Biochemist: The target is UPF0282 protein Pars_1056 from Pyrobaculum arsenaticum: MEILPVGEESLGVRSMCLYVETRDVRILFDAGVSLAPRRFGLPPHPRELERARSVRGEIVRLAQQADIITVSHYHRDHFTPWYPSVYMATDGETYKKVYGGKKVLMKSPADLNWSQRRRHYGLAKALQEAGAKAVYADGGEWRIGGTVIRASPPLWHGPAGSKTGRVIAFAVSDGEERLVFVPDVEGPVEPEPVAFLEEVKPTVVVVGGPPTYLGWELERALQRLTEIIDIGPHTLVLAHHLLRDLAWREKIEAVLQRAEKRGVRVATYAGLLGRKDELLEAMRRDLYAAEPAAAQPAEEGIDEGD

The starting binder is a nanobody: QVQLVESGGALVQPGGSLRLSCAASGFTFSEYTMRWYRQAPGKEREWVAGISRGGSYTSYEDSVKGRFTISRDDARNTVYLQMNSLKPEDTAVYYCAAYYYDESGTYYDYWGQGTQVTVSS

The predicted pose of the binder on its target:
């Protein structure tokens, strides 16, 4: 099993895009990238815009090689939109290059809020126009040669009852490695993501960590991360929300110490690539302070519901 | 009272090297991003280089990239500009500046008085 990180906050953008290849199948998880329209009262810096375009280029290239593309849920950093966007680095044709002729495993539209329902409807129509073969994947299983793909039932995006809704996780087994991709569970906080992991007994876990930058309760998330470490993967990838905070390592120090004691490697996407973390959103004030602001393209007249 | 004092400006031959220093006082230096600017006679002041808090991010104007290096020593409250392969067009008064962005995106800046760099044969 080959694992190629594509986009994440440690690579300078909002994303969890991951490319996984077995001898039987090539999977691109969550082909999305975005930038926070406002952080610290500031729009994206030119360096963030450049990085989003670079990551979008890699997403397009790898999507063309992929057999299967996933959509774990309907947040803009987890899929490619059908419309042009400066902050998602798309034109009106990008979605055809990503999804054209592909099998797409996507979360069912059950229990979506109004905004996510509109995004689901738009994406489903765009996938049909692109000639993609979309399937609602919740709780499903697919065997491709010696590779097995499983989708979880819906899991909470953070605490139960959160307006952020639900996501699906994906497990991939090739007989030697068992990777589980667990996006946007924000820790996790709820027990159900851990129960799914315990059932799979993964060798590699890729999990959306807690949003430490928001000042939310961490105790439950730290407990869940400890439980994941105790399952005994050789590698735990802590991704996404926690990497929007420059102080993330300090805030989860107890988890990092337990992982070291248990011989579990903890990494970011940048760490898997042998690179330093580049937390550009968390550094936005520092980027603006270090070099003069230039005129920037902006997404005027575009709201989250588009 | 905030003070930024530049030093190290000199007359130097083309191809030579020079190191500028800027000593800061009256504020918590480690919380500020530092920049170098320059102003040639009859021209507008232009940005040259910047360094973030903690030194993790540096940025340079295109004409100095690869020749100039910005650094900081927070223990000495000092920012430096190492200038190599100097050219006559680098002749200017060099200023250091301190920048701070608050949580709302409003910025505040402080400026030094400058130090003269002259590059001529």
């Amino acid at each position: 099993m080959e694992i190629l990180p594509v986009g994440e906050e440690s690579l300078g953008v909002r994303s969890m895009c991951l490319y996984v290849e077995t001898r039987d199948v090539r999977i691109l998880f969550d082909a999305g990238v975005s930038l926070a329209p406002r952080r610290f009262g500031l729009p994206p810096h030119p360096r963030e815009l450049e990085r989003a375009r670079s990551v979008r280029g890699e997403i397009v290239r790898l999507a063309q090689q992929a057999d299967i593309i996933t959509v774990s849920h309907y947040h803009r950093d987890h899929f490619t939109p059908w419309y042009p966007s400066v902050y998602m680095a798309t034109d009106g044709e990008t979605y055809k290059k990503v999804y054209g002729g592909k099998k797409v495993l996507m979360k069912s539209p059950a229990d979506l809020n109004w905004s996510q329902r509109r995004r689901h409807y738009g994406l489903a129509k765009a996938l049909q126009e692109a000639g993609a073969k979309a399937v609602y994947a919740d709780g499903g299983e697919w065997r491709i040669g010696g590779t097995v793909i499983r989708a979880s039932p819906p899991l909470w995006h953070g605490p139960a009852g959160s307006k952020t809704g639900r996501v699906i996780a994906f497990a991939v087994s090739d007989g030697e490695e068992r990777l589980v991709f667990v996006p946007d569970v924000e820790g996790p906080v709820e027990p159900e993501p851990v129960a799914f992991l315990e059932e799979v007994k993964p060798t590699v876990v890729v999990v959306g960590g807690p949003p430490t930058y928001l000042g939310w309760e961490l105790e439950r998330a730290l407990q869940r991360l400890t439980e994941i470490i105790d399952i005994g993967p050789h590698t735990l990838v802590l991704a996404h929300h926690l990497l929007r905070d420059l102080a993330w390592r300090e805030k989860i120090e107890a988890v990092l110490q337990r992982a070291e004691k248990r011989g579990v490697r903890v990494a970011t996407y940048a760490g898997l690539l042998g690179r330093k973390d580049e937390l550009l959103e968390a550094m936005r004030r520092d980027l603006y302070a270090a070099e003069p602001a230039a005129a920037q393209p902006a997404e005027e007249g575009i709201d989250e519901g588009d | 009272q905030v003070q930024l004092v530049e030093s190290g400006g000199a007359l130097v031959q083309p191809g030579g090297s020079l190191r500028l220093s800027c000593a800061a006082s009256g504020f918590t230096f480690s919380e500020y991003t530092m920049r170098w600017y320059r102003q040639a006679p009859g021209k507008e002041r232009e940005w040259v280089a910047g360094i973030s808090r903690g030194g993790s991010y540096t940025s340079y104007e295109d004409s100095v990239k690869g020749r100039f290096t910005i650094s900081r020593d927070d223990a000495r409250n000092t920012v430096y500009l190492q200038m190599n392969s100097l050219k006559p067009e680098d002749t200017a008064v060099y200023y250091c500046a301190a920048y701070y962005y608050d949580e709302s995106g409003t910025y505040y800046d402080y400026w030094g008085q400058g130090t003269q760099v002259t590059v001529s044969s």

How does it sit?

Structural biologist: The structures and every effect on binding here are computational judgments about a modelled interface, not measurements. Numbering runs sequentially along each chain, without an antibody scheme.

The nanobody covers a helix and loop near the target's C-terminus. Binder T33, Y99 and Y101 gather around target A289, while binder R35 and W47 hydrogen-bond to the backbone at the helix end. Binder Y57 and S59 hydrogen-bond to target E291, and binder R53 and E103 form salt bridges with target D286 and R285, respectively.

Biochemist: Take that binder as the parent sequence. Does S56T tighten or loosen the modelled complex?

Structural biologist: S56, in CDR2, grazes target M283. The edit does neither; predicted binding is about unchanged. Threonine keeps that glancing contact, and binder Y57 gains packing against target E291, without evident benefit.

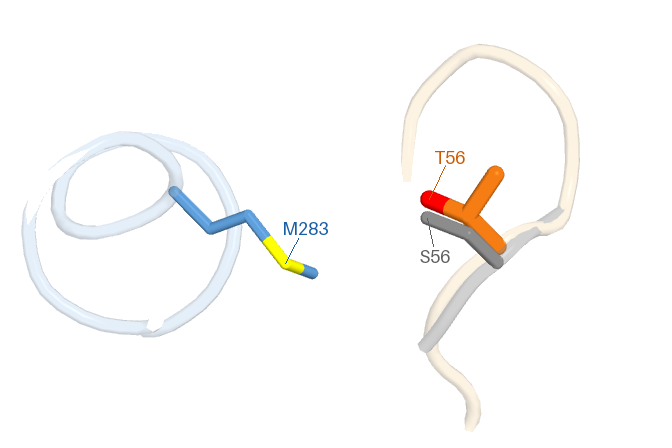
S56T beside target M283, with the old side chain gray, the new one orange and target residues blue. Dashes in these pictures mark polar contacts in a single prediction; only those that persist from model to model count as bonds in the text.

Biochemist: Is predicted binding gained or reduced with K65R?

Structural biologist: Framework K65 lies near target R47, another positive charge. Predicted binding stays about level. Arginine preserves that like-charge pairing, which may explain why, although binder G105 loses its backbone hydrogen bond to target F40.

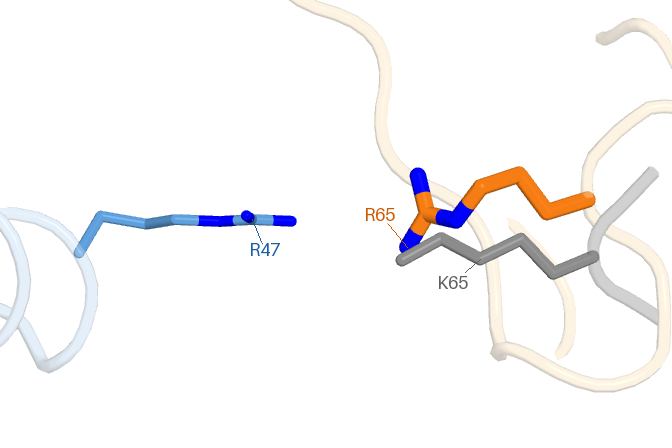
K65R beside target R47.

Biochemist: How does S56T+T106K fare against the parent sequence?

Structural biologist: S56 brushes target M283, and T106, in CDR3, has no stable contact. The variant is predicted to fare better and becomes the parent sequence. T56 still brushes M283 and K106 finds no partner, so the contacts don't explain the gain.

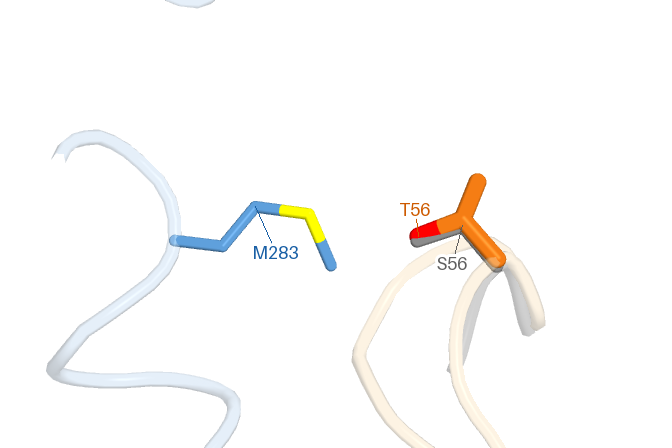
S56T beside target M283.

Biochemist: Does T33F+G50F+S52Y+D102Q improve predicted affinity?

Structural biologist: T33, in CDR1, rests against target A289 and A290. In CDR2, G50 skims target A290, and S52 target D286 and A290; CDR3's D102 skims target F40 and R285. Predicted affinity drops sharply, and no reliable pose emerges. Three new aromatic rings may crowd out the helix, but no single edit can be blamed.

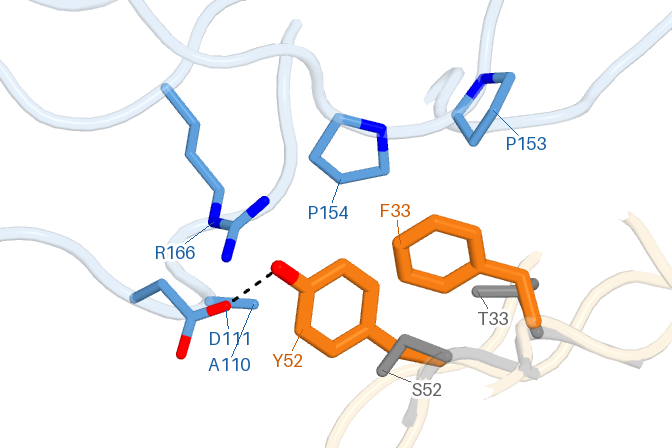
S52Y and T33F, with the old binder overlaid on the new pose, and target A110, D111, P153, P154 and R166.

Biochemist: Does T33A+T56S+K65R+K106T tighten or loosen the complex?

Structural biologist: T33 lies against target A289 and A290, T56 grazes target M283, and K65 and K106 have no steady partners here. The modelled complex tightens greatly, making this the parent sequence, with positions 56 and 106 restored. A33 keeps both alanine contacts, and binder R53 now packs against target D286. A smaller residue 33 might let the helix settle closer, though that edit isn't isolated.

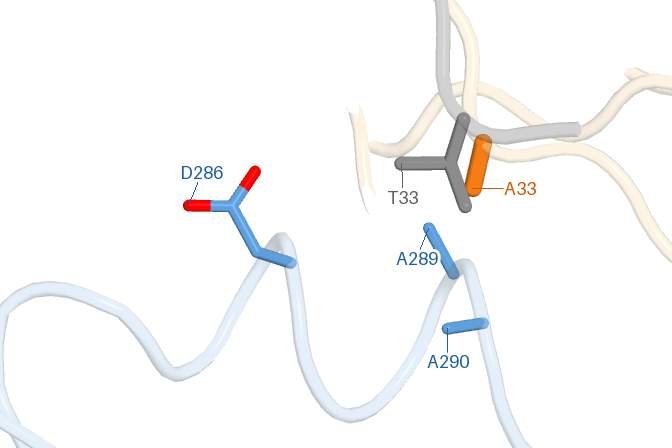
T33A with target D286, A289 and A290.

Biochemist: Is binding gained or reduced with A33G+G54S+S56T?

Structural biologist: A33 meets target A289 and A290, CDR2's G54 has no lasting contact, and S56 brushes target M283. Predicted binding is reduced. The pose changes, and none of the new residues holds a contact. Moving glycines can alter loop conformation, but the responsible edit is unclear.

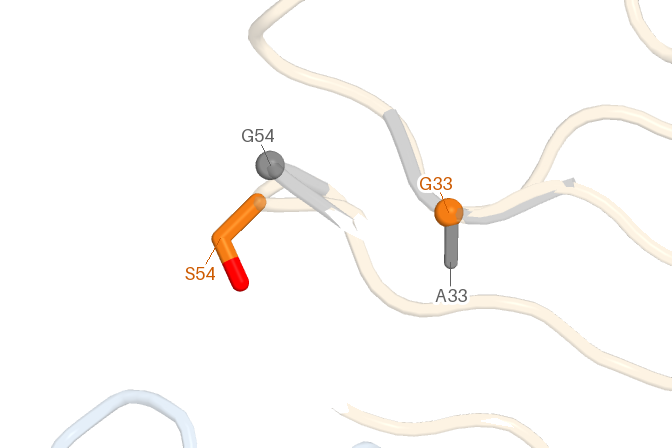
A33G and G54S, with the old binder overlaid on the new pose.

Biochemist: How does S104L fare?

Structural biologist: S104, in CDR3, lightly touches target F40 and G41. It fares about equally in the prediction. Leucine touches them just as lightly, so it probably buries little extra surface. Binder R53 also loses its packing against target D286.

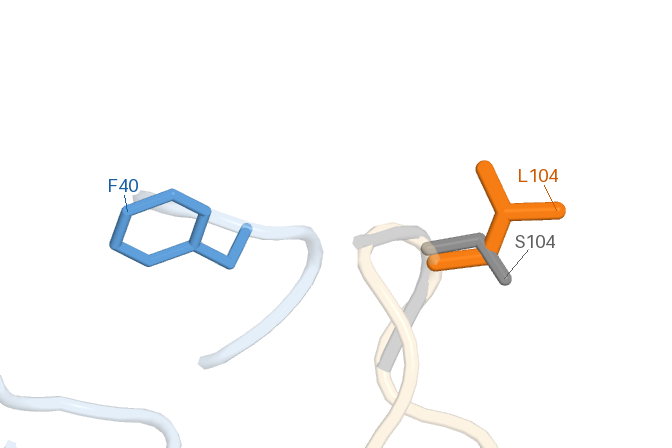
S104L beside target F40.

Biochemist: Does A33N+R65K improve affinity?

Structural biologist: A33 sits against target A289 and A290, while R65 has no steady partner. Predicted affinity falls steeply. N33 retains only A289, and K65 makes no stable contact. Since exchanging lysine and arginine was neutral earlier, the likelier cause is a larger, polar amide facing two methyl groups.

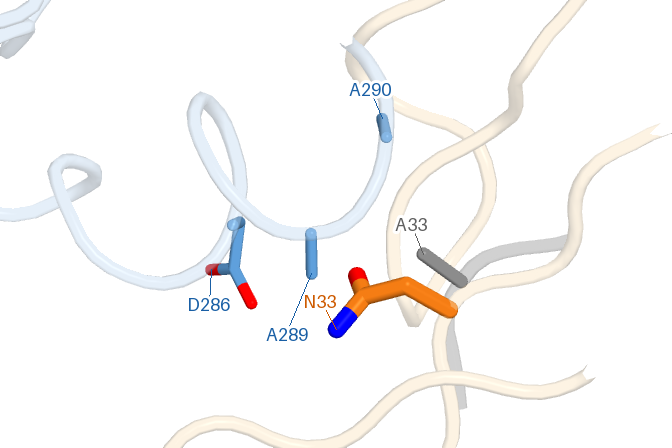
A33N with target D286, A289 and A290.

Biochemist: Does A33G+T106K tighten or loosen the complex?

Structural biologist: A33 contacts the same two target alanines, and T106 nothing consistently. The modelled complex tightens slightly, and this becomes the parent sequence. G33 only grazes target A289 and K106 has no partner, so contacts don't account for it. Glycine at 33 is evidently tolerated in this combination.

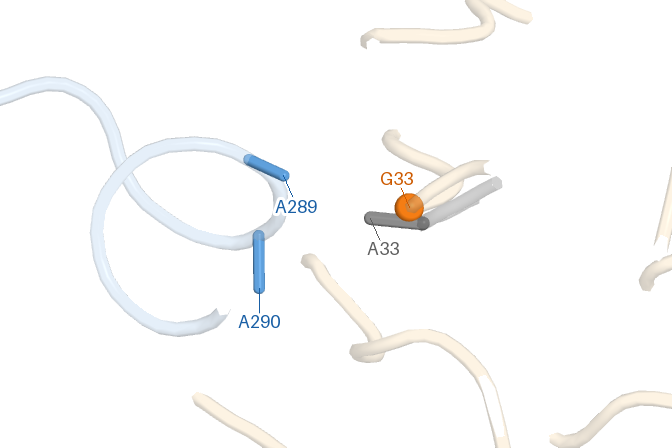
A33G with target A289 and A290.

Biochemist: Is binding gained or reduced with S56T+S104T+K106T?

Structural biologist: S56 skims target M283, S104 skims target F40 and G41, and K106 holds no contact. Predicted binding is greatly reduced, with no dependable pose. Those faint contacts don't explain such a loss; three added beta-branched residues might disturb the loops.

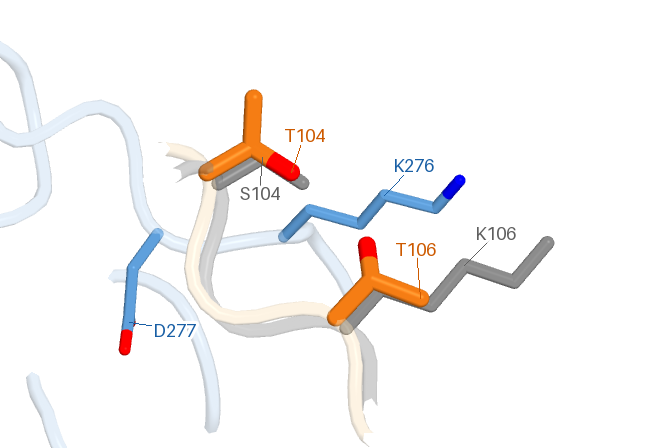
S104T and K106T, with the old binder overlaid on the new pose, and target K276 and D277.

Biochemist: How does S52L fare?

Structural biologist: S52 just reaches target D286 and A290. The variant is predicted to fare far worse, and the binder cannot be placed confidently. This lone edit suggests that leucine is too bulky or too nonpolar beside the helix, consistent with the earlier variant containing tyrosine there. A light contact need not mean spare room.

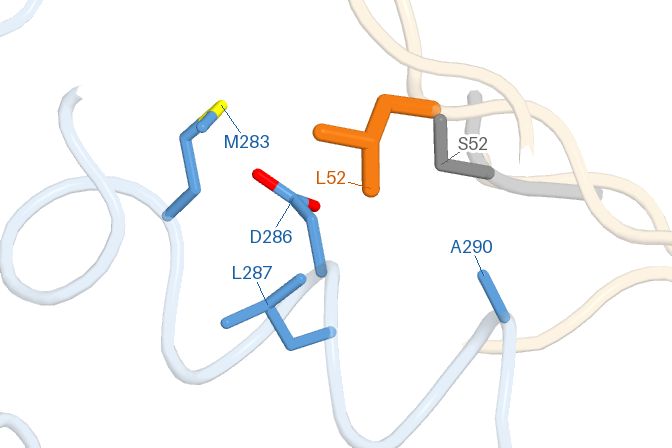
S52L with target M283, D286, L287 and A290.

Biochemist: Does S56T+E61A+Y99W improve affinity?

Structural biologist: S56 grazes target M283, framework E61 has no stable contact, and CDR3's Y99 leans on target A289. Predicted affinity holds about steady. The edited positions keep their contact pattern, and binder S52 packs more closely against target D286. Either aromatic ring can apparently cover A289.

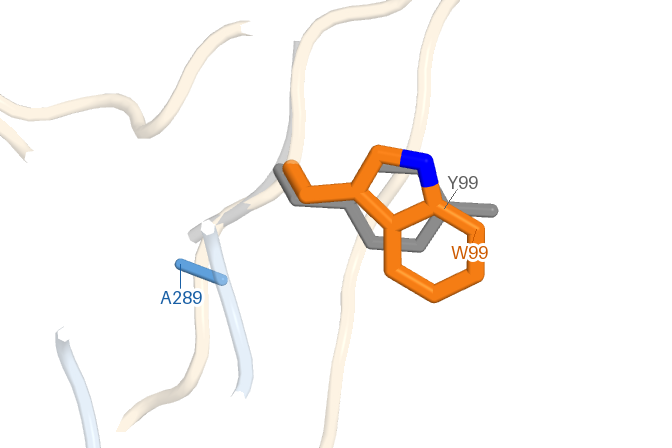
Y99W beside target A289.

Biochemist: Does E61A alone tighten or loosen the complex?

Structural biologist: E61 has no regular partner on the target. The modelled complex is essentially unchanged. Alanine has none either, so this charge probably contributes little.

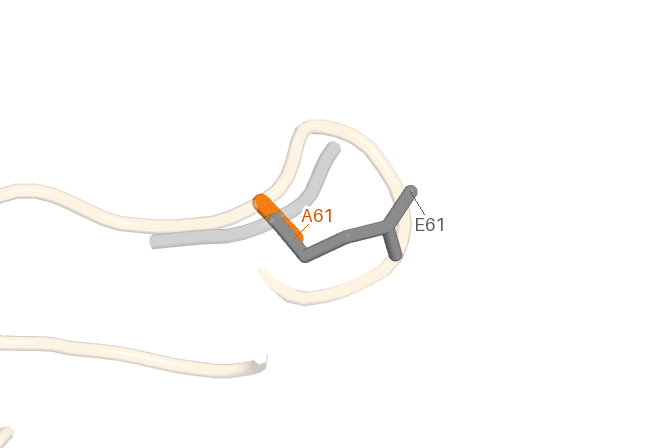
E61A in the binder.

Biochemist: Is binding gained or reduced with S56T+E61A+K106R?

Structural biologist: S56 brushes target M283, while E61 and K106 lack steady contacts. Predicted binding is probably reduced, so the parent sequence stays. T56 still brushes M283, and A61 and R106 remain unpartnered, leaving any loss unexplained.

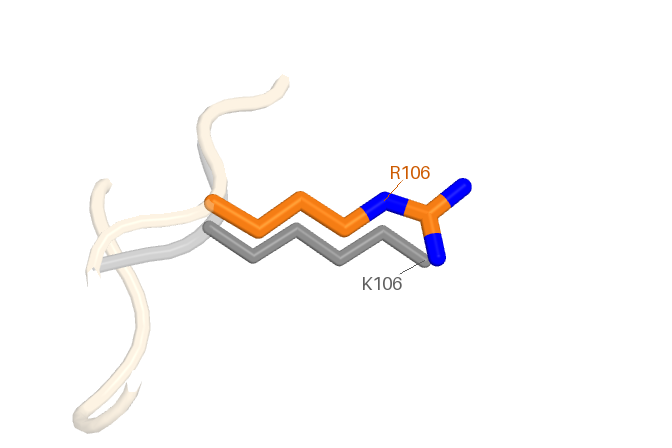
K106R in the binder.

Biochemist: Which design comes out best overall?

Structural biologist: The one carrying T33G+K65R+T106K, with a confidently modelled interface and far better predicted binding than the start: QVQLVESGGALVQPGGSLRLSCAASGFTFSEYGMRWYRQAPGKEREWVAGISRGGSYTSYEDSVRGRFTISRDDARNTVYLQMNSLKPEDTAVYYCAAYYYDESGKYYDYWGQGTQVTVSS

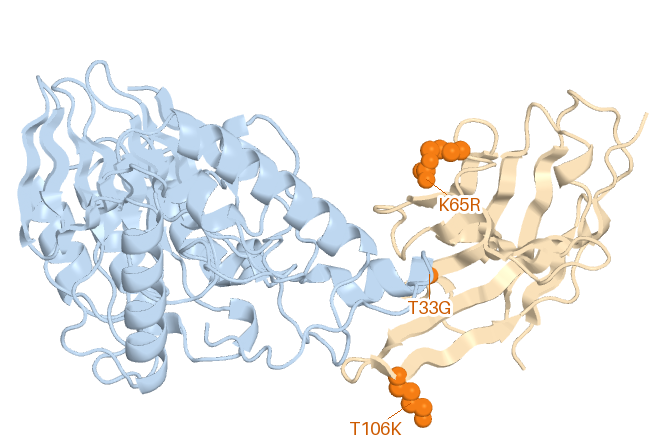
The whole final complex, target pale blue and binder pale orange, with side chains that differ from the start as orange spheres.

Biochemist: What does this target want from a binder?

Structural biologist: The predictions favor a close fit around the helix end. Binder R35 and W47 donate hydrogen bonds to the backbone of target Y288, A289 and A290. The hydroxyl-bearing binder Y57 and S59 engage target E291, and positive binder R53 pairs with target D286. Aromatic binder residues 99 and 101 cover target A289, while binder G105 bonds to the backbone of target F40. Of these, only 99 is varied, accepting tyrosine or tryptophan; the other preferences are inferred from contacts.

The predictions also favor small residues facing the helix: glycine or alanine at binder 33, and serine at 52. They disfavor bulk at 52 and, less directly, asparagine or phenylalanine at 33. Single edits at binder 56, 61, 65 and 104 change little, yet combinations of peripheral edits can shift predicted binding considerably, so each combination needs its own assessment.